# Substitutions in a minibinder against a predicted clostridial acetyltransferase

The site on this target, a predicted acetyltransferase from Clostridia, mixes acidic side chains with a few nonpolar ones across helix, strand and loop. Carboxylates are costly to take out of water, so the problem for the 81-residue minibinder was to cover the surface without stranding those charges.

Target sequence (possibly a single domain): MLELIPRNPSYMKGYKEYCQEFWDNNITWFKPTNPINIDANWFERTADWYSKKEKGLIQGCAKSFHYWAVDDDKFIGEFQLRPELDDELMMGIGSVGYSVRVSEWGKGYGKEILKQGLEIAKEFHLERVLLTINDDNVVSSHICEMCGGRLMDKVTVETEDEGVHVKRRYWIYL

Starting binder: MTPAEAKEYIRARAPEFERELGVRFDVDLARLAQRAVTPEGNIKVFFRARADLLSRPGTVIVSFTVEQVGDEITVSAELAR

Here is the predicted structure of the unmutated complex.
Amino acid sequence: MLELIPRNPSYMKGYKEYCQEFWDNNITWFKPTNPINIDANWFERTADWYSKKEKGLIQGCAKSFHYWAVDDDKFIGEFQLRPELDDELMMGIGSVGYSVRVSEWGKGYGKEILKQGLEIAKEFHLERVLLTINDDNVVSSHICEMCGGRLMDKVTVETEDEGVHVKRRYWIYL
Amino acid sequence: MTPAEAKEYIRARAPEFERELGVRFDVDLARLAQRAVTPEGNIKVFFRARADLLSRPGTVIVSFTVEQVGDEITVSAELAR
Repeated sequence: MLELIPRNPSYMKGYKEYCQEFWDNNITWFKPTNPINIDANWFERTADWYSKKEKGLIQGCAKSFHYWAVDDDKFIGEFQLRPELDDELMMGIGSVGYSVRVSEWGKGYGKEILKQGLEIAKEFHLERVLLTINDDNVVSSHICEMCGGRLMDKVTVETEDEGVHVKRRYWIYL
Repeated sequence: MTPAEAKEYIRARAPEFERELGVRFDVDLARLAQRAVTPEGNIKVFFRARADLLSRPGTVIVSFTVEQVGDEITVSAELAR
């Protein structure tokens, strides 16, 4: 059964493999940690950073909470919650994000991560969450809509990583 | 409005922002965070720059927003949270 858990060192092998899969497949719209930077001390070295992000103490970064999606012993993906929207998040990455390791695509994990992530958002007492999804990502849009997403609008954005592209903005009311 | 044009609007106001925020920054080193166009055609451009505090040793991040609504341009700067 899939679970969302806090980051946990017992899953570091799977996490590194997940990162490697994205880098090996040249996925352009999402890049997790570069696996070359994940050495034996990486989890301990980054723990303080993630703790500070949860407290909103990293300048230039939104307050965020990070979860790993696991299915028994398998690392599946990530979920992130940014409970305090600002103007930049409203135009960019929104309230929540998730990703599934490339080797586990097409198995329904994305929907399950989002469903469980929405339960976490309810525990933060959020009335709604914003999802931003590339307009051409039909699978993610469908998952969002199955989970109660209501299309607000579309915005054209430009970033260094993806250039100019269109994003759909969805609200999910909790 | 392009990111380069937006940066020039920041440059024009840089002395004011440095004075208001008590910092020193280099507009040429400001990094584009994103540029967005709403369905109404309004444009928002977000930049960040590393800035030195003037009152004591230390660095902070300054966030800039350049917004275009019709012919009106607004520029703001604030210390990142």

Every structure and binding effect described here was computed, not measured. Each mutant was made from, and compared with, the best design so far, called the template.

## L29K

Binder Leu29 sat in a loop with no lasting target contact. With lysine there, predicted affinity increased, and the mutant became the template. Lys29 also stayed clear of the target, so contacts did not explain the gain, though added positive charge may have suited the acidic site.

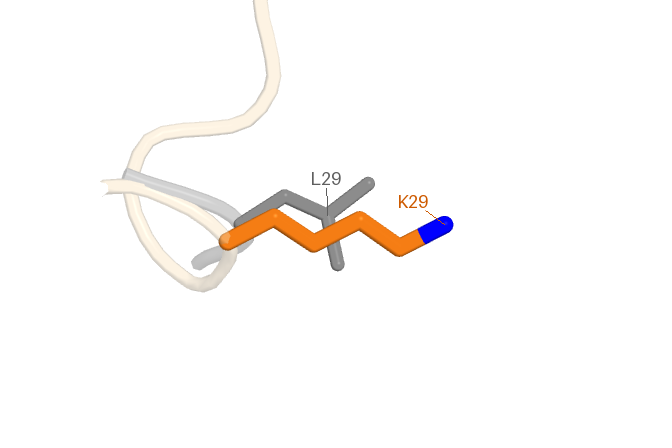
L29K, with the old side chain gray and the new one orange; target residues, otherwise blue, are too distant to appear. Only one of the repeated predictions is pictured each time, with dashes for its possible hydrogen bonds; the text follows the consensus of the predictions, so the two can differ.

## R48Y and V60A

Arg48, on the binder's second strand, formed a salt bridge with target Glu88, while Val60, on the third, rested against target Gln59. The double mutant scored far below the template and could not be placed reliably on the target. Losing the charge pair was a plausible cause, but the substitutions were not separated.

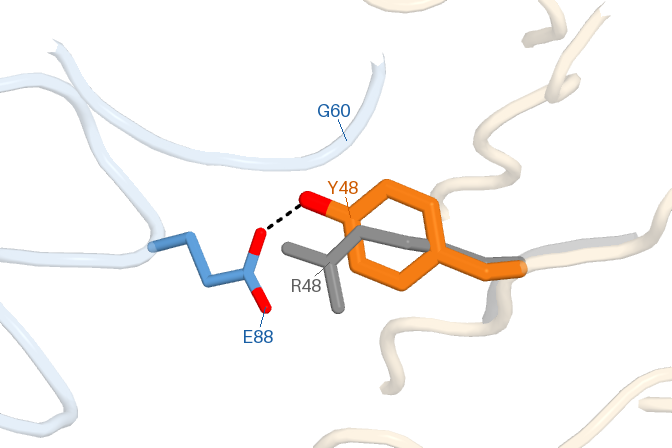
R48Y beside target Gly60 and Glu88.

## R81K

The binder's last residue, Arg81, shared a backbone hydrogen bond with target Gly60. Computed binding went down with lysine. Lys81 only grazed that target loop, and binder Leu32 lost its packing against target Glu158, although binder Gln34 gained contact with target Met91. Since charge was conserved, the lost contacts were the likelier cause.

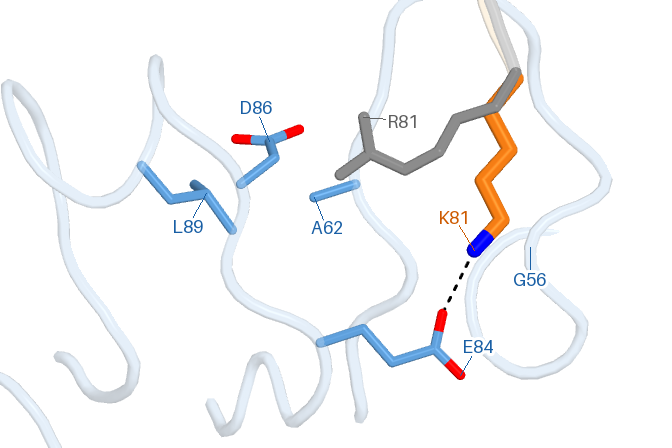
R81K with target Gly56, Ala62, Glu84, Asp86 and Leu89.

## A36Y

Ala36, on the binder's first strand, lay against target Met91. Substituting tyrosine decreased predicted affinity sharply. No dependable pose emerged, suggesting that this template did not readily accommodate the much larger side chain.

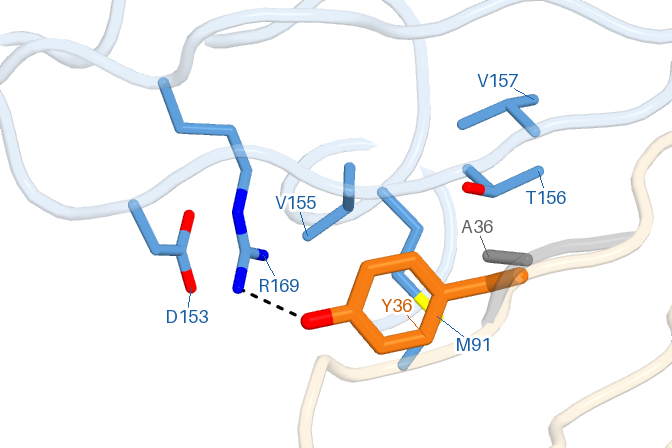
A36Y near target Met91, Val155, Thr156 and Val157.

## Q34L and L79P

First-strand Gln34 hydrogen-bonded to the backbone of target Glu88 and Gly92 and touched target Val157; binder Leu79, in a loop, had no stable contact. The mutant was superior by the score, and both substitutions were kept.

Leu34 packed against target Glu88, Met91 and Val157, binder Leu32 reached target Thr159, and Pro79 remained off the interface. Burying nonpolar surface may have outweighed the lost hydrogen bonds, though the proline could also have contributed.

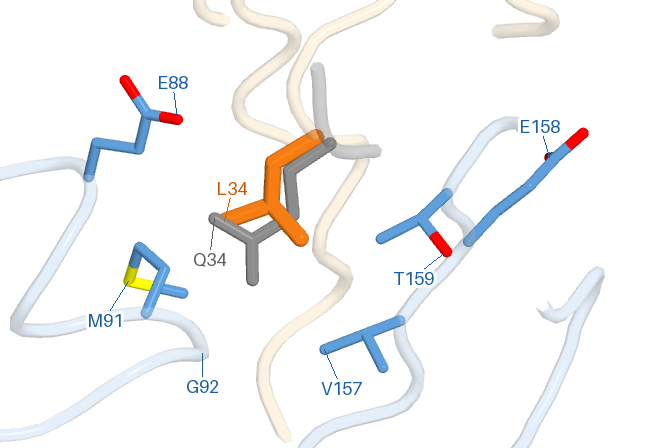
Q34L among target Glu88, Met91, Gly92 and Val157.

## L34V, V60A, I61V and R81Q

Binder Leu34 spanned target Glu88, Met91 and Val157. Binder Val60 and Arg81 brushed the loop around target Gln59, which binder Ile61 held through packing and a backbone hydrogen bond. Together, the four substitutions scored below the template.

Val34 touched target Val157 and Thr159 but no longer Glu88 or Met91, while contacts at the other substituted positions changed little. Valine's shorter reach was a reasonable, unproven explanation.

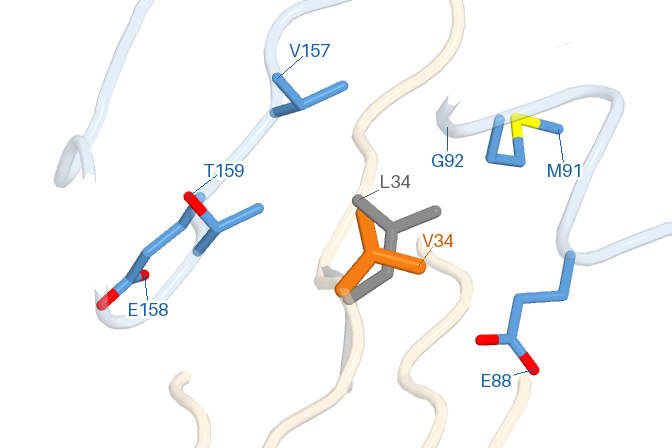
L34V with target Glu88, Met91, Val157 and Thr159.

## A36Y and F47V

Binder Ala36 still touched target Met91, and second-strand Phe47 had no persistent target contact. Computed binding went up, making this mutant the template.

Tyr36 packed against target Met91 in a shifted pose. Binder Arg31 moved its salt bridge from target Glu160 to Asp161, binder Pro3 met target Glu158, and binder Val37 lost its backbone pairing with target Thr156. Given its earlier result, tyrosine apparently depended on its surroundings: F47V, or the inherited Q34L and L79P, may have let it fit.

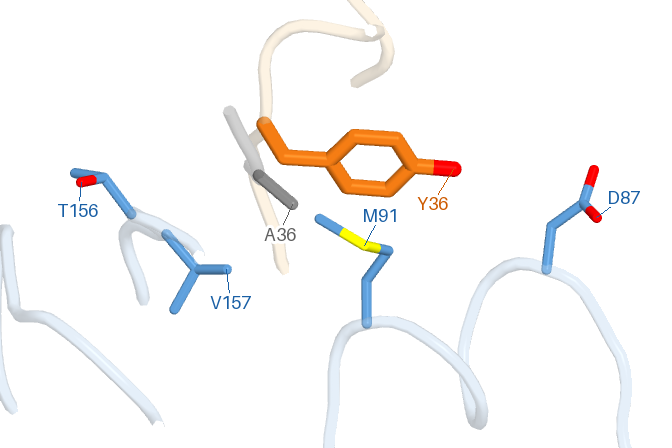
A36Y with target Asp87, Met91, Thr156 and Val157.

## R48L

Binder Arg48 now hydrogen-bonded to the backbone of target Gly60 as well as pairing with target Glu88. Leucine caused a large decrease in predicted affinity and left the pose uncertain. It offers neither charge nor a side-chain hydrogen-bond donor, so this lone substitution pointed to arginine's polar contacts as an anchor.

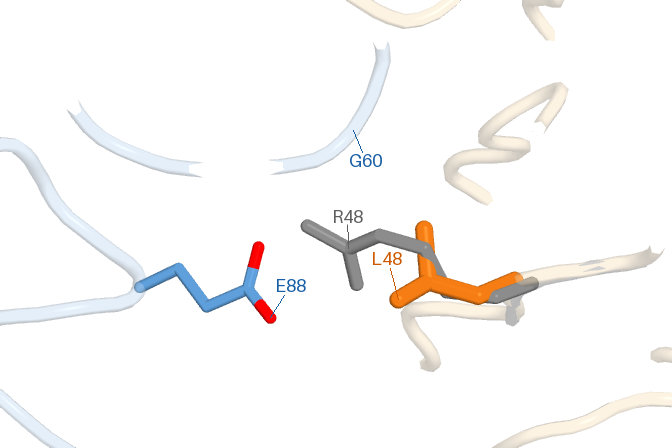
R48L laid onto the template's pose, beside target Gly60 and Glu88.

## R31K, A33P, F46I and E78R

Binder Arg31 engaged target Glu160 and Asp161, while binder Ala33 made only glancing contacts. Binder Phe46 leaned on target Glu88, and binder Glu78 held target Gln59. The mutant was far inferior by the score and had no trustworthy pose. Proline, which lacks a backbone NH, may have disrupted the first strand, but any of the four could have been responsible.

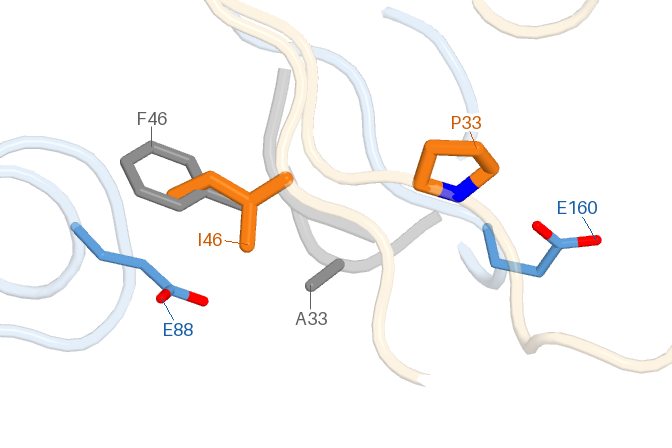
F46I and A33P laid onto the template's pose, with target Glu88 and Glu160.

## L32Q

First-strand Leu32 lay along target Glu158, Thr159 and Glu160, its backbone hydrogen-bonded to the last of these. Computed binding went down steeply with glutamine, and no clear pose remained. Leucine's nonpolar packing may have held that backbone pairing in place and shielded it from water.

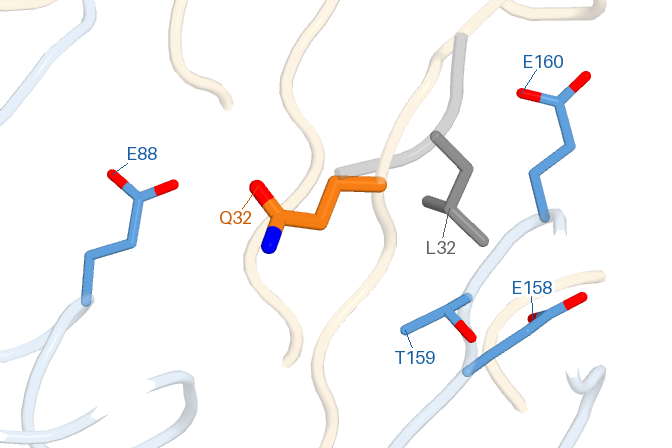
L32Q beside target Glu88, Glu158, Thr159 and Glu160.

## R35N, F46R, S63L and P79I

Binder Arg35 paired with the backbone of target Glu158, and binder Phe46 covered target Glu88. Binder Ser63 skimmed target Gly60, while the backbone of binder Pro79 hydrogen-bonded to target Gln59. This combination scored far below the template.

Asn35 added a hydrogen bond to target Glu158 and Arg46 a salt bridge to target Glu88, but binder positions 78 and 79 lost their hydrogen bonds to target Gln59. The new polar contacts, which must compete with water, may not have offset the losses.

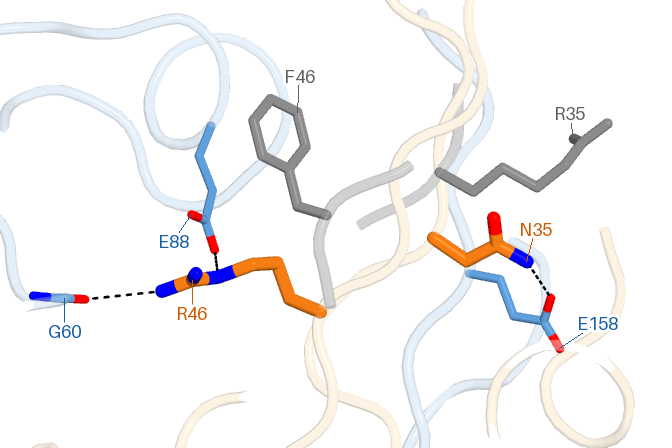
R35N and F46R with target Gly60, Glu88 and Glu158.

## E5D and E20Q

Glu5 and Glu20, in the binder's first helix, had no sustained target contact. Predicted affinity was essentially unchanged, and the template stayed. Neither new residue engaged the target, and removing a remote negative charge brought no evident benefit in this pair.

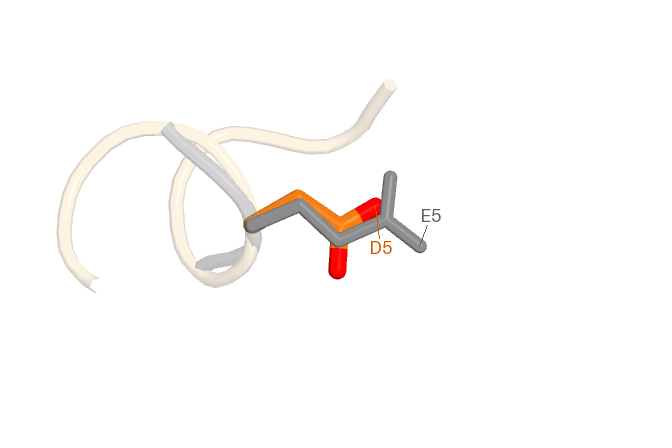
E5D, with no target residue near enough to draw.

## Y36I, R48N, P79S and A80T

Binder Tyr36 touched target Met91, and binder Arg48 linked target Gly60 and Glu88. Target Gln59 was hydrogen-bonded by binder Pro79 and brushed by binder Ala80. Computed binding went down greatly, and the mutant's placement was unreliable. This was consistent with the earlier losses of Arg48, although the other substitutions may have added to the damage.

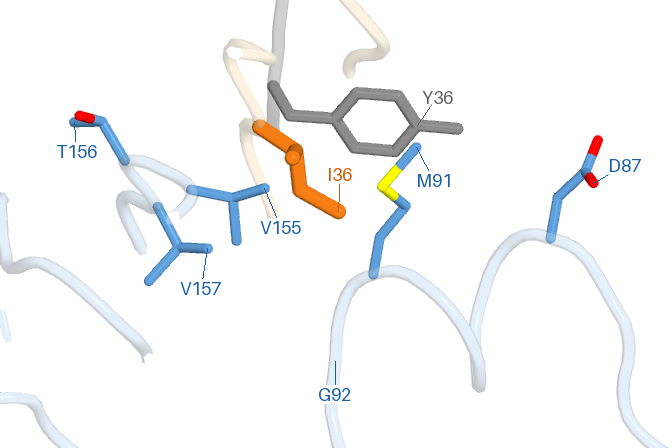
Y36I near target Asp87, Met91, Gly92 and Val157.

## Y9H, A49V, T59A and A80N

In the binder, helical Tyr9 and strand residues Ala49 and Thr59 had no regular target contact, while Ala80 lightly touched target Gln59. The mutant scored above the template and replaced it. Asn80 still only grazed target Gln59, and the others stayed off the interface. Contacts did not account for the gain; an effect on the binder's own fold was possible.

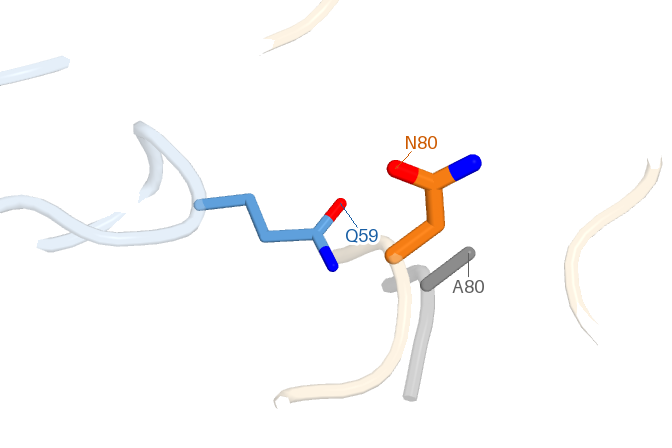
A80N beside target Gln59.

## K7H and S63L

The binder's helical Lys7 and third-strand Ser63 made faint contact with target Glu160 and Gly60, respectively. Predicted affinity decreased. His7 lost touch with the target, although Leu63 packed against target Glu88 and binder Phe46 reached target Asp87. Removing a positive charge while crowding carboxylates with nonpolar groups may have been unfavorable.

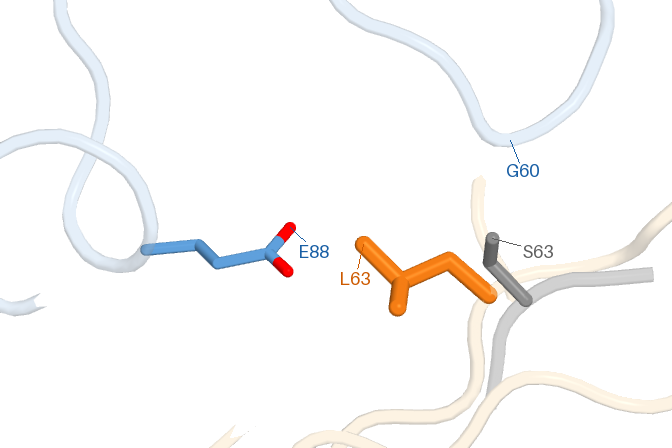
S63L with target Gly60 and Glu88.

## L32R

Binder Leu32 still lined target Glu158 through Glu160. The arginine mutant was greatly inferior by the score, with no credible pose. Despite the acidic neighbors, a positive charge evidently could not replace leucine's packing, in agreement with the glutamine result.

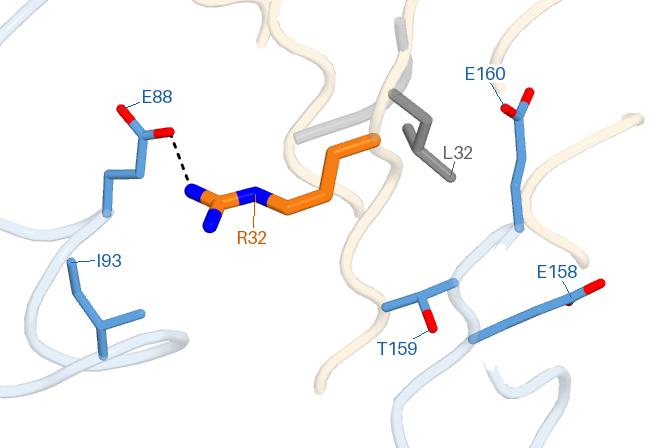
L32R among target Glu88, Ile93, Glu158, Thr159 and Glu160.

## The final design and what the target wants

The best design carried Y9H, L29K, Q34L, A36Y, F47V, A49V, T59A, L79P and A80N, and scored far above the start.

Final binder: MTPAEAKEHIRARAPEFERELGVRFDVDKARLALRYVTPEGNIKVFVRVRADLLSRPGAVIVSFTVEQVGDEITVSAEPNR

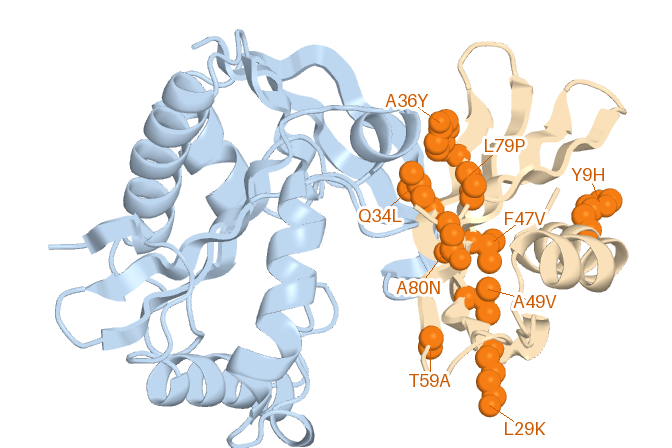
The final complex, target pale blue and binder pale orange, with side chains that differ from the start as orange spheres.

The predictions favored a binder strand paired with the backbone of target Glu158 and Glu160, together with a polar anchor on the second strand. The clearest evidence was for leucine at binder position 32, packing along that target segment, and arginine at 48, linking target Glu88 and Gly60.

Combined substitutions gave weaker support for leucine at binder position 34, reaching target Met91 and Val157. Binder Tyr36 suited target Met91 only alongside other changes. Binder Arg31 and Lys44 paired with target Asp161 and Asp87, binder Phe46 covered target Glu88, and binder Glu78 and Pro79 held the target's Gly60 and Gln59, though none was tested alone.

The predictions argued against polar replacements for binder Leu32, against removing Arg48 and, less firmly, against shortening Leu34 or putting proline within the first strand. Even at this acidic site, they favored positive charge only where it left the nonpolar packing intact.